# Reading an Antibody Interface on Hfq

A phenylalanine stands out from a β-strand of Hfq, a bacterial RNA-binding protein, and both chains of our antibody Fv gather around its ring.

Here is the target: MNKAPINLQDTFLNQVRKENMPVTIYLVNGFQLKGLVRGFDNFTVVIEFEGKQQMVYKHAISTVMPLRPINLVAASQASAEER

And here is the starting design: VH: EVQLVESGGGLVQPGGSLRLSCAASGFTFSDSNMNWVRQAPGKGLEWVGEIRTKPLRGTTHYAESVKGRFTISRDDSKNSLYLQMNSLKTEDTAVYYCARINKIIGISPDDPDAEDPWGQGTTVTVSS VL: DIVMTQTPLSLSVTPGQPASISCKSSQSLKFPYIDAALNWVLQKPGQSPQRLIYEASKRDSGVPDRFSGSGSGTDFTLKISRVEAEDVGVYYCMQLAPPQTFGQGTKLEIK

The predicted pose of the binder on its target:
Amino acid sequence: MNKAPINLQDTFLNQVRKENMPVTIYLVNGFQLKGLVRGFDNFTVVIEFEGKQQMVYKHAISTVMPLRPINLVAASQASAEER
Amino acid sequence: EVQLVESGGGLVQPGGSLRLSCAASGFTFSDSNMNWVRQAPGKGLEWVGEIRTKPLRGTTHYAESVKGRFTISRDDSKNSLYLQMNSLKTEDTAVYYCARINKIIGISPDDPDAEDPWGQGTTVTVSS
Amino acid sequence: DIVMTQTPLSLSVTPGQPASISCKSSQSLKFPYIDAALNWVLQKPGQSPQRLIYEASKRDSGVPDRFSGSGSGTDFTLKISRVEAEDVGVYYCMQLAPPQTFGQGTKLEIK
Repeated sequence: MNKAPINLQDTFLNQVRKENMPVTIYLVNGFQLKGLVRGFDNFTVVIEFEGKQQMVYKHAISTVMPLRPINLVAASQASAEER
Repeated sequence: EVQLVESGGGLVQPGGSLRLSCAASGFTFSDSNMNWVRQAPGKGLEWVGEIRTKPLRGTTHYAESVKGRFTISRDDSKNSLYLQMNSLKTEDTAVYYCARINKIIGISPDDPDAEDPWGQGTTVTVSS
Repeated sequence: DIVMTQTPLSLSVTPGQPASISCKSSQSLKFPYIDAALNWVLQKPGQSPQRLIYEASKRDSGVPDRFSGSGSGTDFTLKISRVEAEDVGVYYCMQLAPPQTFGQGTKLEIK
């Protein structure tokens, strides 16, 4: 079986990025950032607001909340098929 | 229409207790950090405490002057914020405001969640 | 706790003249990912407080252009280019890191 492990965090972040879905980033310091996910890696998420990009470290983030629900099952299946 | 309405104020003796309520409408209450702010007669504004939203695990913070005596809670199903005040002192005499203090960067000014609503206040008098 | 110090504590201004209020914080109000965690709040006589300025310099909806906020770090200023009768009240700066704190307030009166 050649199935790569599904990483739900990566699937979630990639789906909101692809859909250009507005998100609210809840920071552990109690502030919130609204914007668009432009990229991410194992440690960071890049958020864009008013044309300005900002790299946010994942352990500064408590929650990422999309404006609308996303379908993680469909997104996981689409990612697997693209490989 | 964004609205906050406080209730439950009154006259109480030192050492007594009161419970204040705040009814919220017109915004997503469950996603909002909610605050209590008070104003003693003839004085300035003093922050009392906050309760954070569910995505921030509903954690609470208090001003040192009320820590251990006051408890903030919320009921998201009723869009309601509460302040339980115990061991009241004459220094606690004030008008108590319910407020959302917005900490959101990157929100449209037209979004109801962009506002910082304050209630009308409810008066607590702690007097012998 | 971050201490917020306002000056002056009282202003008496002839209508049409400018006003300026200073607010200084005991620590920087620049936080991770947040450029300026400072609001200006007005309490008109007999009314509840209302926000005028957020993020140090951004006007709330419906706030006239004669109000402007500026500053960064520890030093912030609210200016009213031409004071009008409706501007009477007490102005507070407020910092947003828990525990949130207010300045002492600046009472603006018409002379």

Numbering is sequential along each chain. That phenylalanine is target F31, and it meets CDR-H3, CDR-L1 and CDR-L3. CDR-H3 also pairs its backbone with target Q32 and K34, while CDR-H2 covers target Y26. Every structure and binding effect here is computed rather than measured. We compare each mutant with the running best, which begins as the starting design.

## 1. Heavy-chain G106V

Which word fits the predicted binding of heavy-chain G106V: stronger or weaker? Weaker. The CDR-H3 glycine only grazes target K34 and F49, and with valine the complex cannot be placed reliably. We have no new contacts to read, though a side chain branching so near the backbone may strain the loop. Glycine stays.

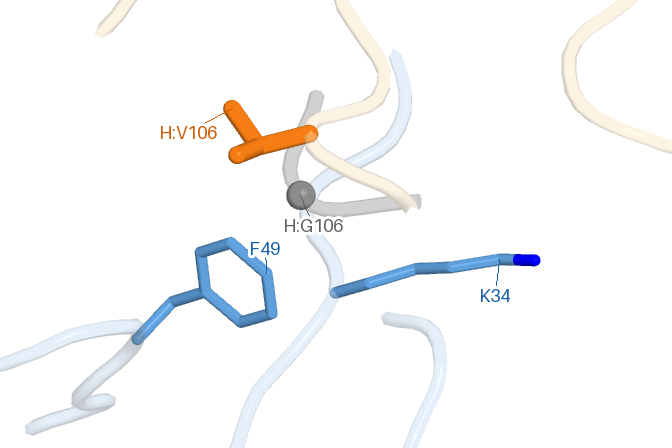
Heavy-chain G106V, with the old residue in gray, the new one in orange, and target K34 and F49 in blue. Throughout, dashed lines are the polar contacts of just the one model drawn; the text counts only contacts that most of the models share.

## 2. Heavy-chain I107R

What is your best estimate: does heavy-chain I107R strengthen, weaken or preserve binding? It roughly preserves it, by this prediction. The CDR-H3 isoleucine brushes target K34 and F49, whereas arginine finds no lasting partner, and heavy-chain L56 slips off target G30. Neither side chain appears to contribute much, and the running best is unchanged.

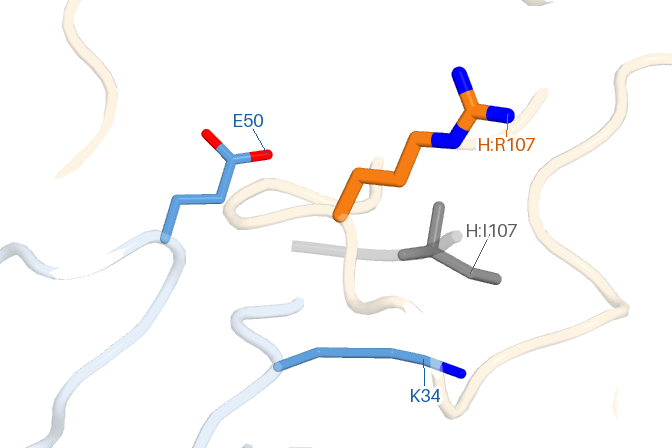
Heavy-chain I107R beside target K34 and E50.

## 3. Light-chain I34W

Suppose light-chain I34W were present. Would this be a poorer binder? Yes, a poorer one is predicted. The isoleucine in CDR-L1 rests against target F31, while the tryptophan mutant has no dependable bound arrangement. The double ring may simply be too large for the space, so we leave it behind.

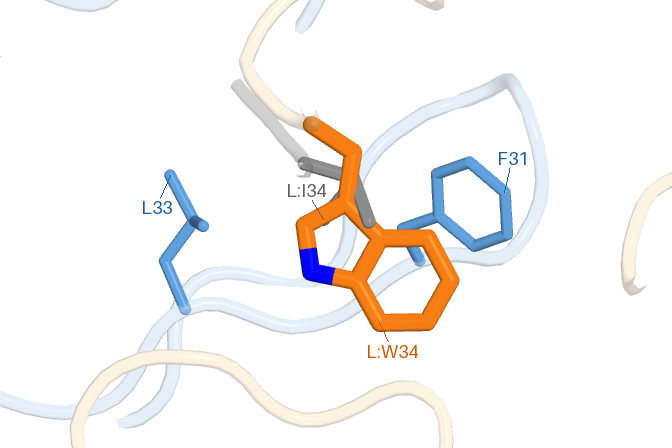
Light-chain I34W with target F31 and L33.

## 4. Heavy-chain I105D

Stronger or weaker: which would you pick for heavy-chain I105D? Weaker, as modelled. This CDR-H3 isoleucine lies against target L33 while its backbone hydrogen-bonds to the backbone of target Q32 and K34. With aspartate, no trustworthy complex emerges. Putting a charge against a hydrophobic surface is probably costly, and isoleucine remains.

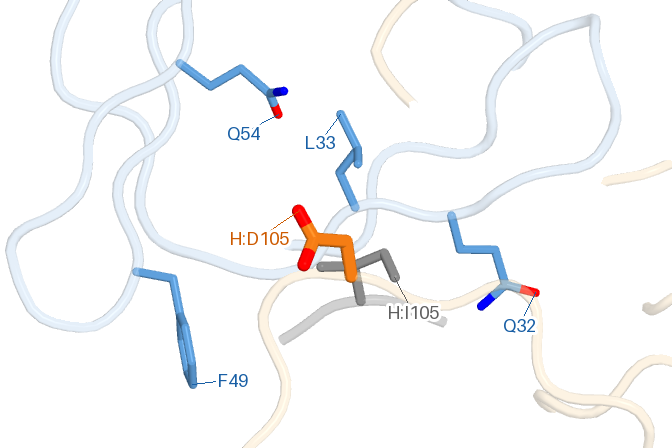
Heavy-chain I105D among target Q32, L33, F49 and Q54.

## 5. Heavy-chain G106N

Would you expect heavy-chain G106N to strengthen, weaken or preserve binding? It strengthens it, by the computed estimate. Where glycine scarcely reaches target K34 and F49, asparagine settles against both and hydrogen-bonds to the K34 backbone and to target Q54. Its amide can donate and accept hydrogen bonds, and it tolerates glycine-like backbone shapes better than valine does. Either property could explain the difference. G106N enters the running best.

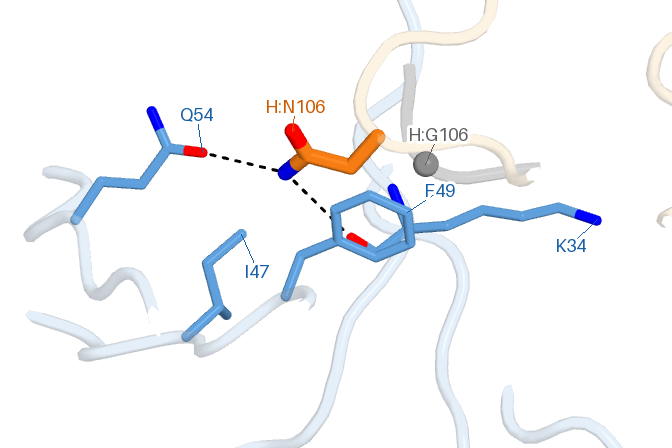
Heavy-chain G106N with target K34, I47, F49 and Q54.

## 6. Heavy-chain K103Y

If we add heavy-chain K103Y, do we get a poorer binder? Yes, according to the prediction. At this CDR-H3 position, lysine and tyrosine both lean on target F31 and pair backbones with target Q32. The contacts therefore leave the loss unexplained. We keep lysine.

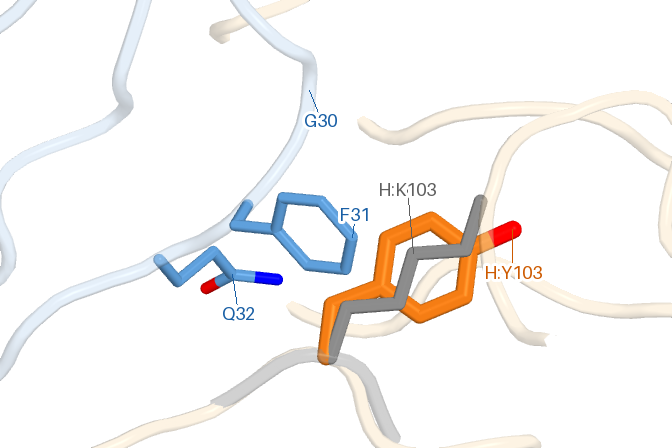
Heavy-chain K103Y alongside target G30, F31 and Q32.

## 7. Heavy-chain N102A

Is the predicted binding of heavy-chain N102A stronger or weaker? Neither; it is about equal. This CDR-H3 position holds no steady contact with the target as asparagine or as alanine, so removing the amide probably takes little from the interface. The substitution is not carried forward.

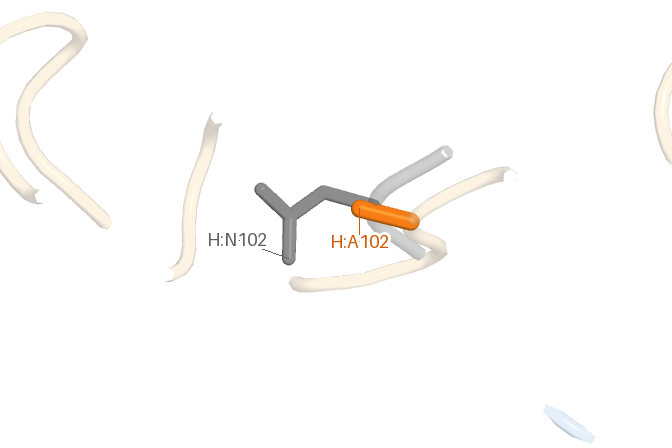
Heavy-chain N102A, with no target residue near enough to draw.

## 8. Light-chain P32T

Can you estimate whether light-chain P32T strengthens, weakens or preserves binding? It strengthens it, as computed. Proline in CDR-L1 uses its backbone to hydrogen-bond to target N29. Threonine brings a hydroxyl, which bonds instead to the backbone of target M55.

Other contacts shift too. Heavy-chain R52 now hydrogen-bonds to the backbone of target V28 and N29 and lies against target G30. Heavy-chain D111 loses its salt bridge with target K34, and light-chain Y33 lets go of target Y57 and A60. The benefit may come from the new local bond, the wider rearrangement or both. P32T joins G106N in the running best.

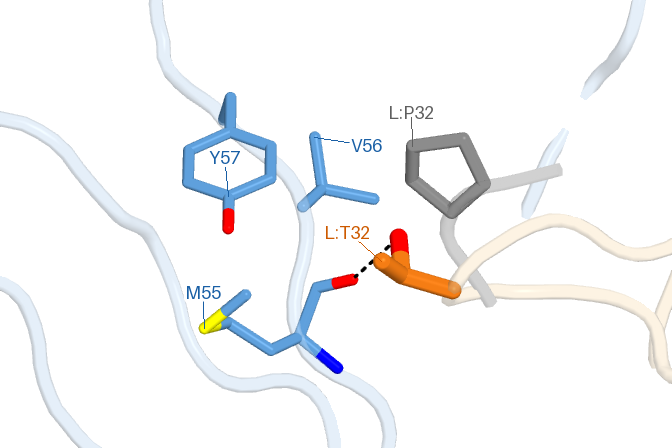
Light-chain P32T near target M55, V56 and Y57, with the old binder overlaid on the new pose.

## 9. Heavy-chain I104T

Imagine heavy-chain I104T in place. Would binding suffer? Yes, it is predicted to be far poorer. The CDR-H3 isoleucine lies across target Q32 and K34. Threonine touches both and even adds a hydrogen bond to Q32. Although some contacts form elsewhere, heavy-chain N33 and R52 lose their bonds to the target backbone from V28 to G30. A smaller, more polar side chain may seat the antibody differently. Isoleucine stays.

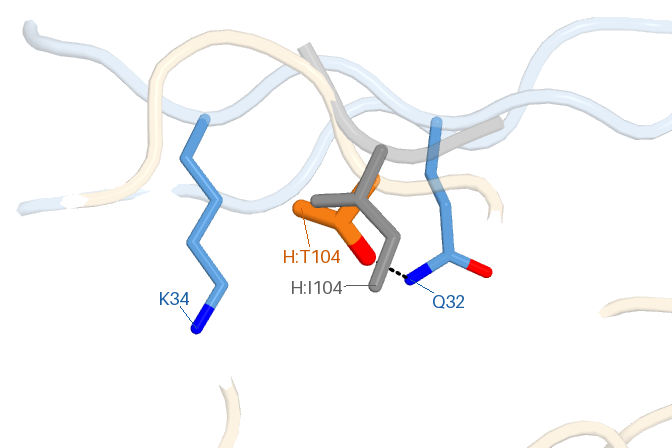
Heavy-chain I104T against target Q32 and K34.

## 10. Heavy-chain I105S

Which word suits heavy-chain I105S, stronger or weaker? Weaker is the prediction. Serine preserves the backbone pairing with target Q32 and K34 but gives up isoleucine's contact with target F31 and L33. Heavy-chain D111 and D113 gain salt bridges to target K34, while heavy-chain N33 and R52 lose their bonds to the target backbone. Taken with the aspartate mutant, this suggests that the position needs hydrophobic bulk, and we retain it.

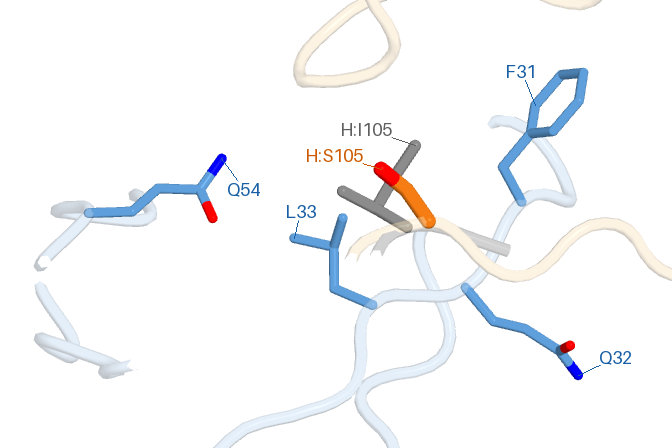
Heavy-chain I105S with target F31, Q32, L33 and Q54.

## 11. Light-chain T32F

What would you estimate for light-chain T32F: is binding strengthened, weakened or preserved? Weakened, in the model. Phenylalanine reaches target Y57, but it has no hydroxyl to maintain threonine's bond to the target M55 backbone. That bond appears to be worth more than the aromatic contact, and threonine keeps its place.

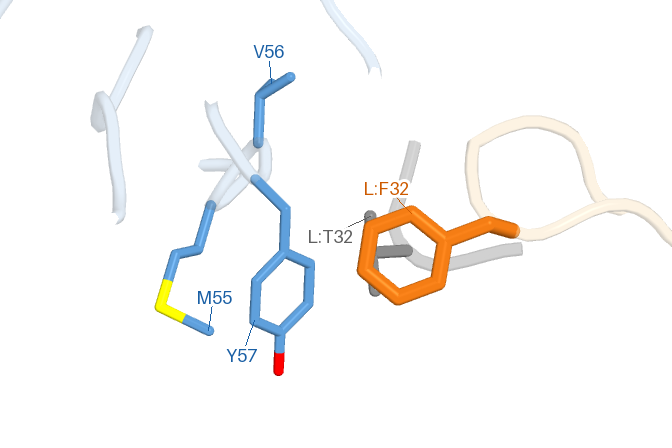
Light-chain T32F beside target M55, V56 and Y57.

## 12. Heavy-chain I104M

Suppose we make heavy-chain I104M. Is the result a poorer binder? Yes, far poorer, by prediction. Methionine is hydrophobic and still touches target Q32 and K34, so the local contacts explain little. CDR-L1 gains some contacts, but heavy-chain R52 releases target V28, N29 and G30. Since threonine also fares badly, the position may need both a branched shape and a nonpolar surface. The running best stands.

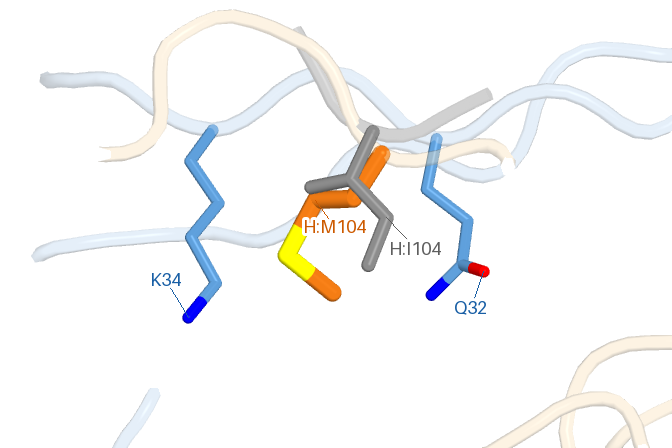
Heavy-chain I104M next to target Q32 and K34.

## 13. Light-chain I34L

Would you call the binding of light-chain I34L stronger or weaker? Stronger, as predicted. In the running best, this isoleucine now only skims target F31, whereas leucine sits properly against the ring. The two are the same size, but leucine branches one carbon farther out, which plausibly improves the fit without tryptophan's bulk. I34L is carried forward with G106N and P32T.

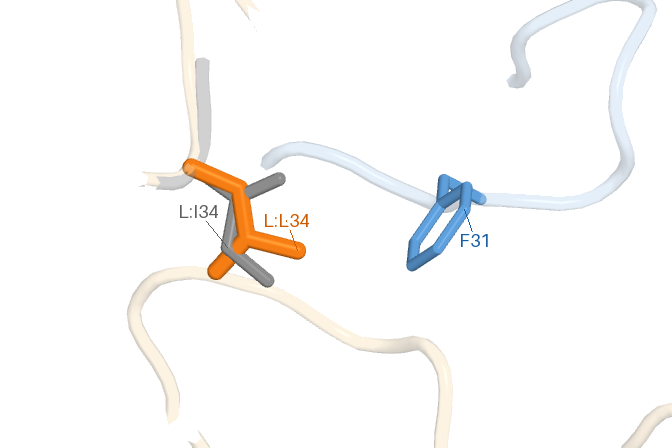
Light-chain I34L with target F31.

## 14. Light-chain Y33I

Does light-chain Y33I, at your best guess, strengthen, weaken or preserve binding? It weakens it, by this calculation. The CDR-L1 tyrosine spans target L27, F31, L33 and V56, hydrogen-bonds to target N29, and bonds through its backbone to target Q54. Isoleucine retains only L27 and L33. Light-chain T32 also loses target M55, and light-chain P98 loses target N29. This broad patch with its polar rim seems to suit a ring tipped with a hydroxyl. Tyrosine remains.

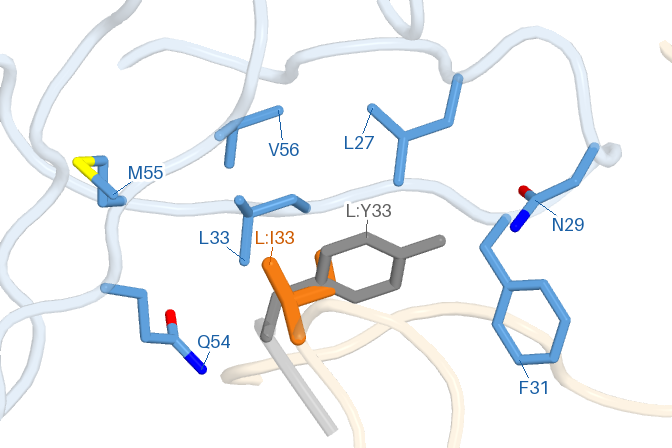
Light-chain Y33I among target L27, N29, F31, L33, Q54, M55 and V56.

## 15. Heavy-chain I104E

With heavy-chain I104E present, would the antibody bind more poorly? Yes, much more poorly, in the prediction. You might expect a salt bridge to target K34, but glutamate loses isoleucine's contact with that residue and engages only target Q32, where it adds a hydrogen bond. Light-chain K58 also comes near target K52, bringing like charges together. Both changes may contribute, and we set the mutant aside.

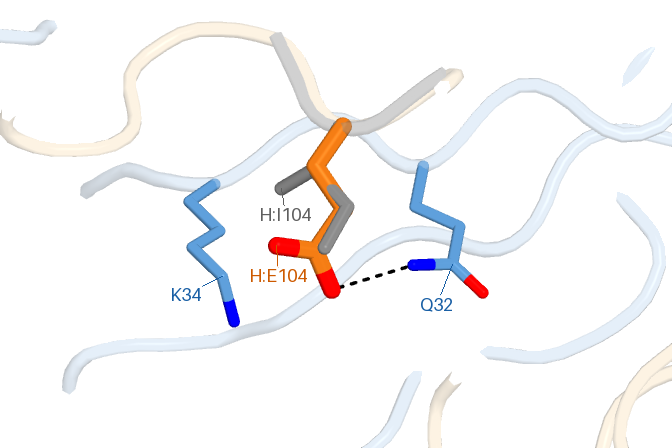
Heavy-chain I104E near target Q32 and K34.

## 16. Light-chain L96P

Which is it for light-chain L96P: stronger binding or weaker? Weaker, as computed. Leucine reaches from CDR-L3 to press on target F31. Proline, whose side chain curls back onto its own backbone, hardly reaches the ring. The lost hydrophobic contact is the likely cost, so leucine stays.

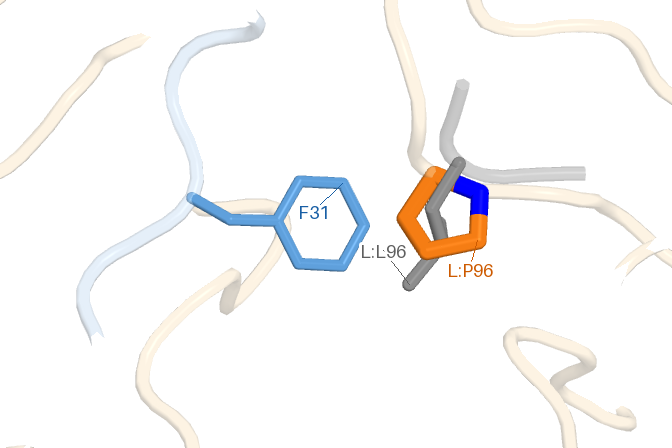
Light-chain L96P beside target F31.

## 17. Light-chain F31I

How would you judge light-chain F31I: does it strengthen, weaken or preserve binding? It weakens it, by the modelled estimate. The antibody's own F31, in CDR-L1, lightly brushes target N29 and F31, and isoleucine actually makes fuller contact with the target ring. However, heavy-chain R52 and K103 come away from target G30, and light-chain T32 loses its bond to target M55. The phenylalanine may help position its neighbours, and we keep it.

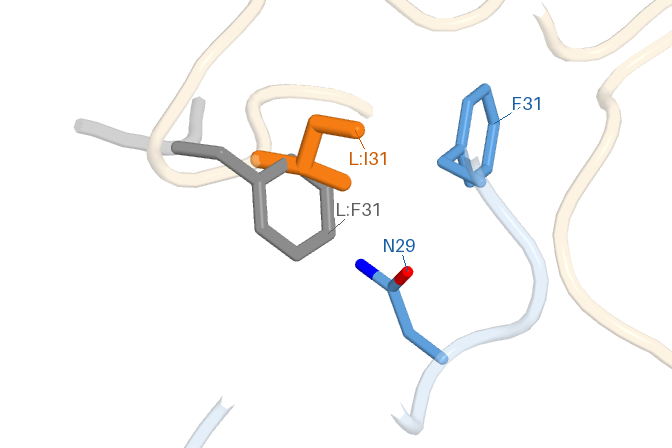
Light-chain F31I with target N29 and F31.

## 18. Heavy-chain I104R

Suppose the antibody carried heavy-chain I104R. Would it be a poorer binder? Yes, a far poorer one is predicted. Arginine keeps isoleucine's contact with target Q32 but loses target K34, whose positive charge may repel it. A new hydrogen bond from heavy-chain D31 to target Y26 apparently cannot compensate. Again the position seems to prefer a compact, branched hydrocarbon, and isoleucine stays.

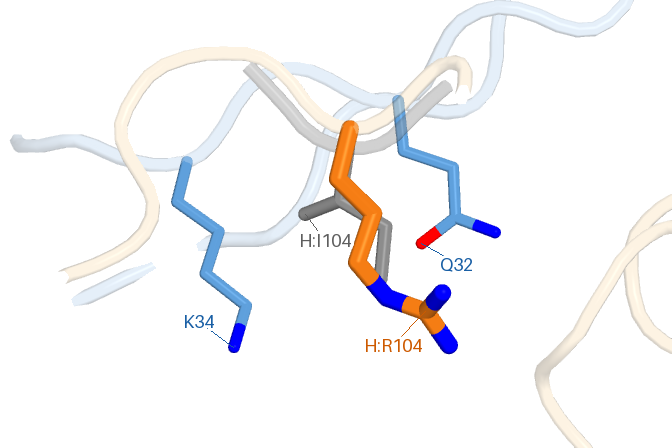
Heavy-chain I104R alongside target Q32 and K34.

## What Hfq asks of a binder

The best design overall carries heavy-chain G106N with light-chain P32T and I34L. It is predicted to bind far better than the start, and its interface is modelled with confidence.

Here is its sequence: VH: EVQLVESGGGLVQPGGSLRLSCAASGFTFSDSNMNWVRQAPGKGLEWVGEIRTKPLRGTTHYAESVKGRFTISRDDSKNSLYLQMNSLKTEDTAVYYCARINKIINISPDDPDAEDPWGQGTTVTVSS VL: DIVMTQTPLSLSVTPGQPASISCKSSQSLKFTYLDAALNWVLQKPGQSPQRLIYEASKRDSGVPDRFSGSGSGTDFTLKISRVEAEDVGVYYCMQLAPPQTFGQGTKLEIK

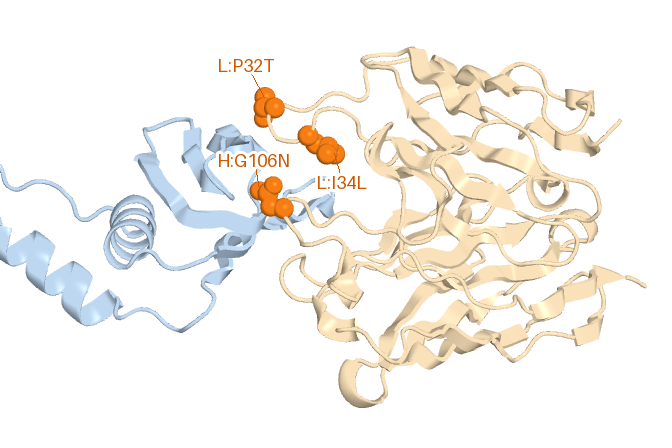
The whole final complex, with the target in pale blue, the binder in pale orange, and the side chains that differ from the start as orange spheres.

The predictions favor a CDR-H3 that pairs its backbone with target Q32 and K34 and supports that pairing with well-fitted side chains. Heavy-chain position 104 is the least forgiving of those tried, with isoleucine far ahead of threonine, methionine, glutamate and arginine. Heavy-chain 105 prefers hydrophobic bulk against target F31 and L33, and heavy-chain 106 prefers a small amide that reaches target Q54 and the K34 backbone. Heavy-chain 102 and 107 each tolerate the one substitution tried.

On the light chain, the predictions favor leucines at 34 and 96 against target F31, tyrosine at 33 across the neighbouring hydrophobic patch, and threonine at 32 to bond with the target M55 backbone. They also favor keeping light-chain F31, despite its slight direct contact.

What should you avoid? The predictions argue against polar or charged side chains at heavy-chain 104 and 105, valine at heavy-chain 106, and new aromatic rings at heavy-chain 103 or light-chain 32 and 34. They also caution against gaining a local contact while losing the hold on target V28 through G30.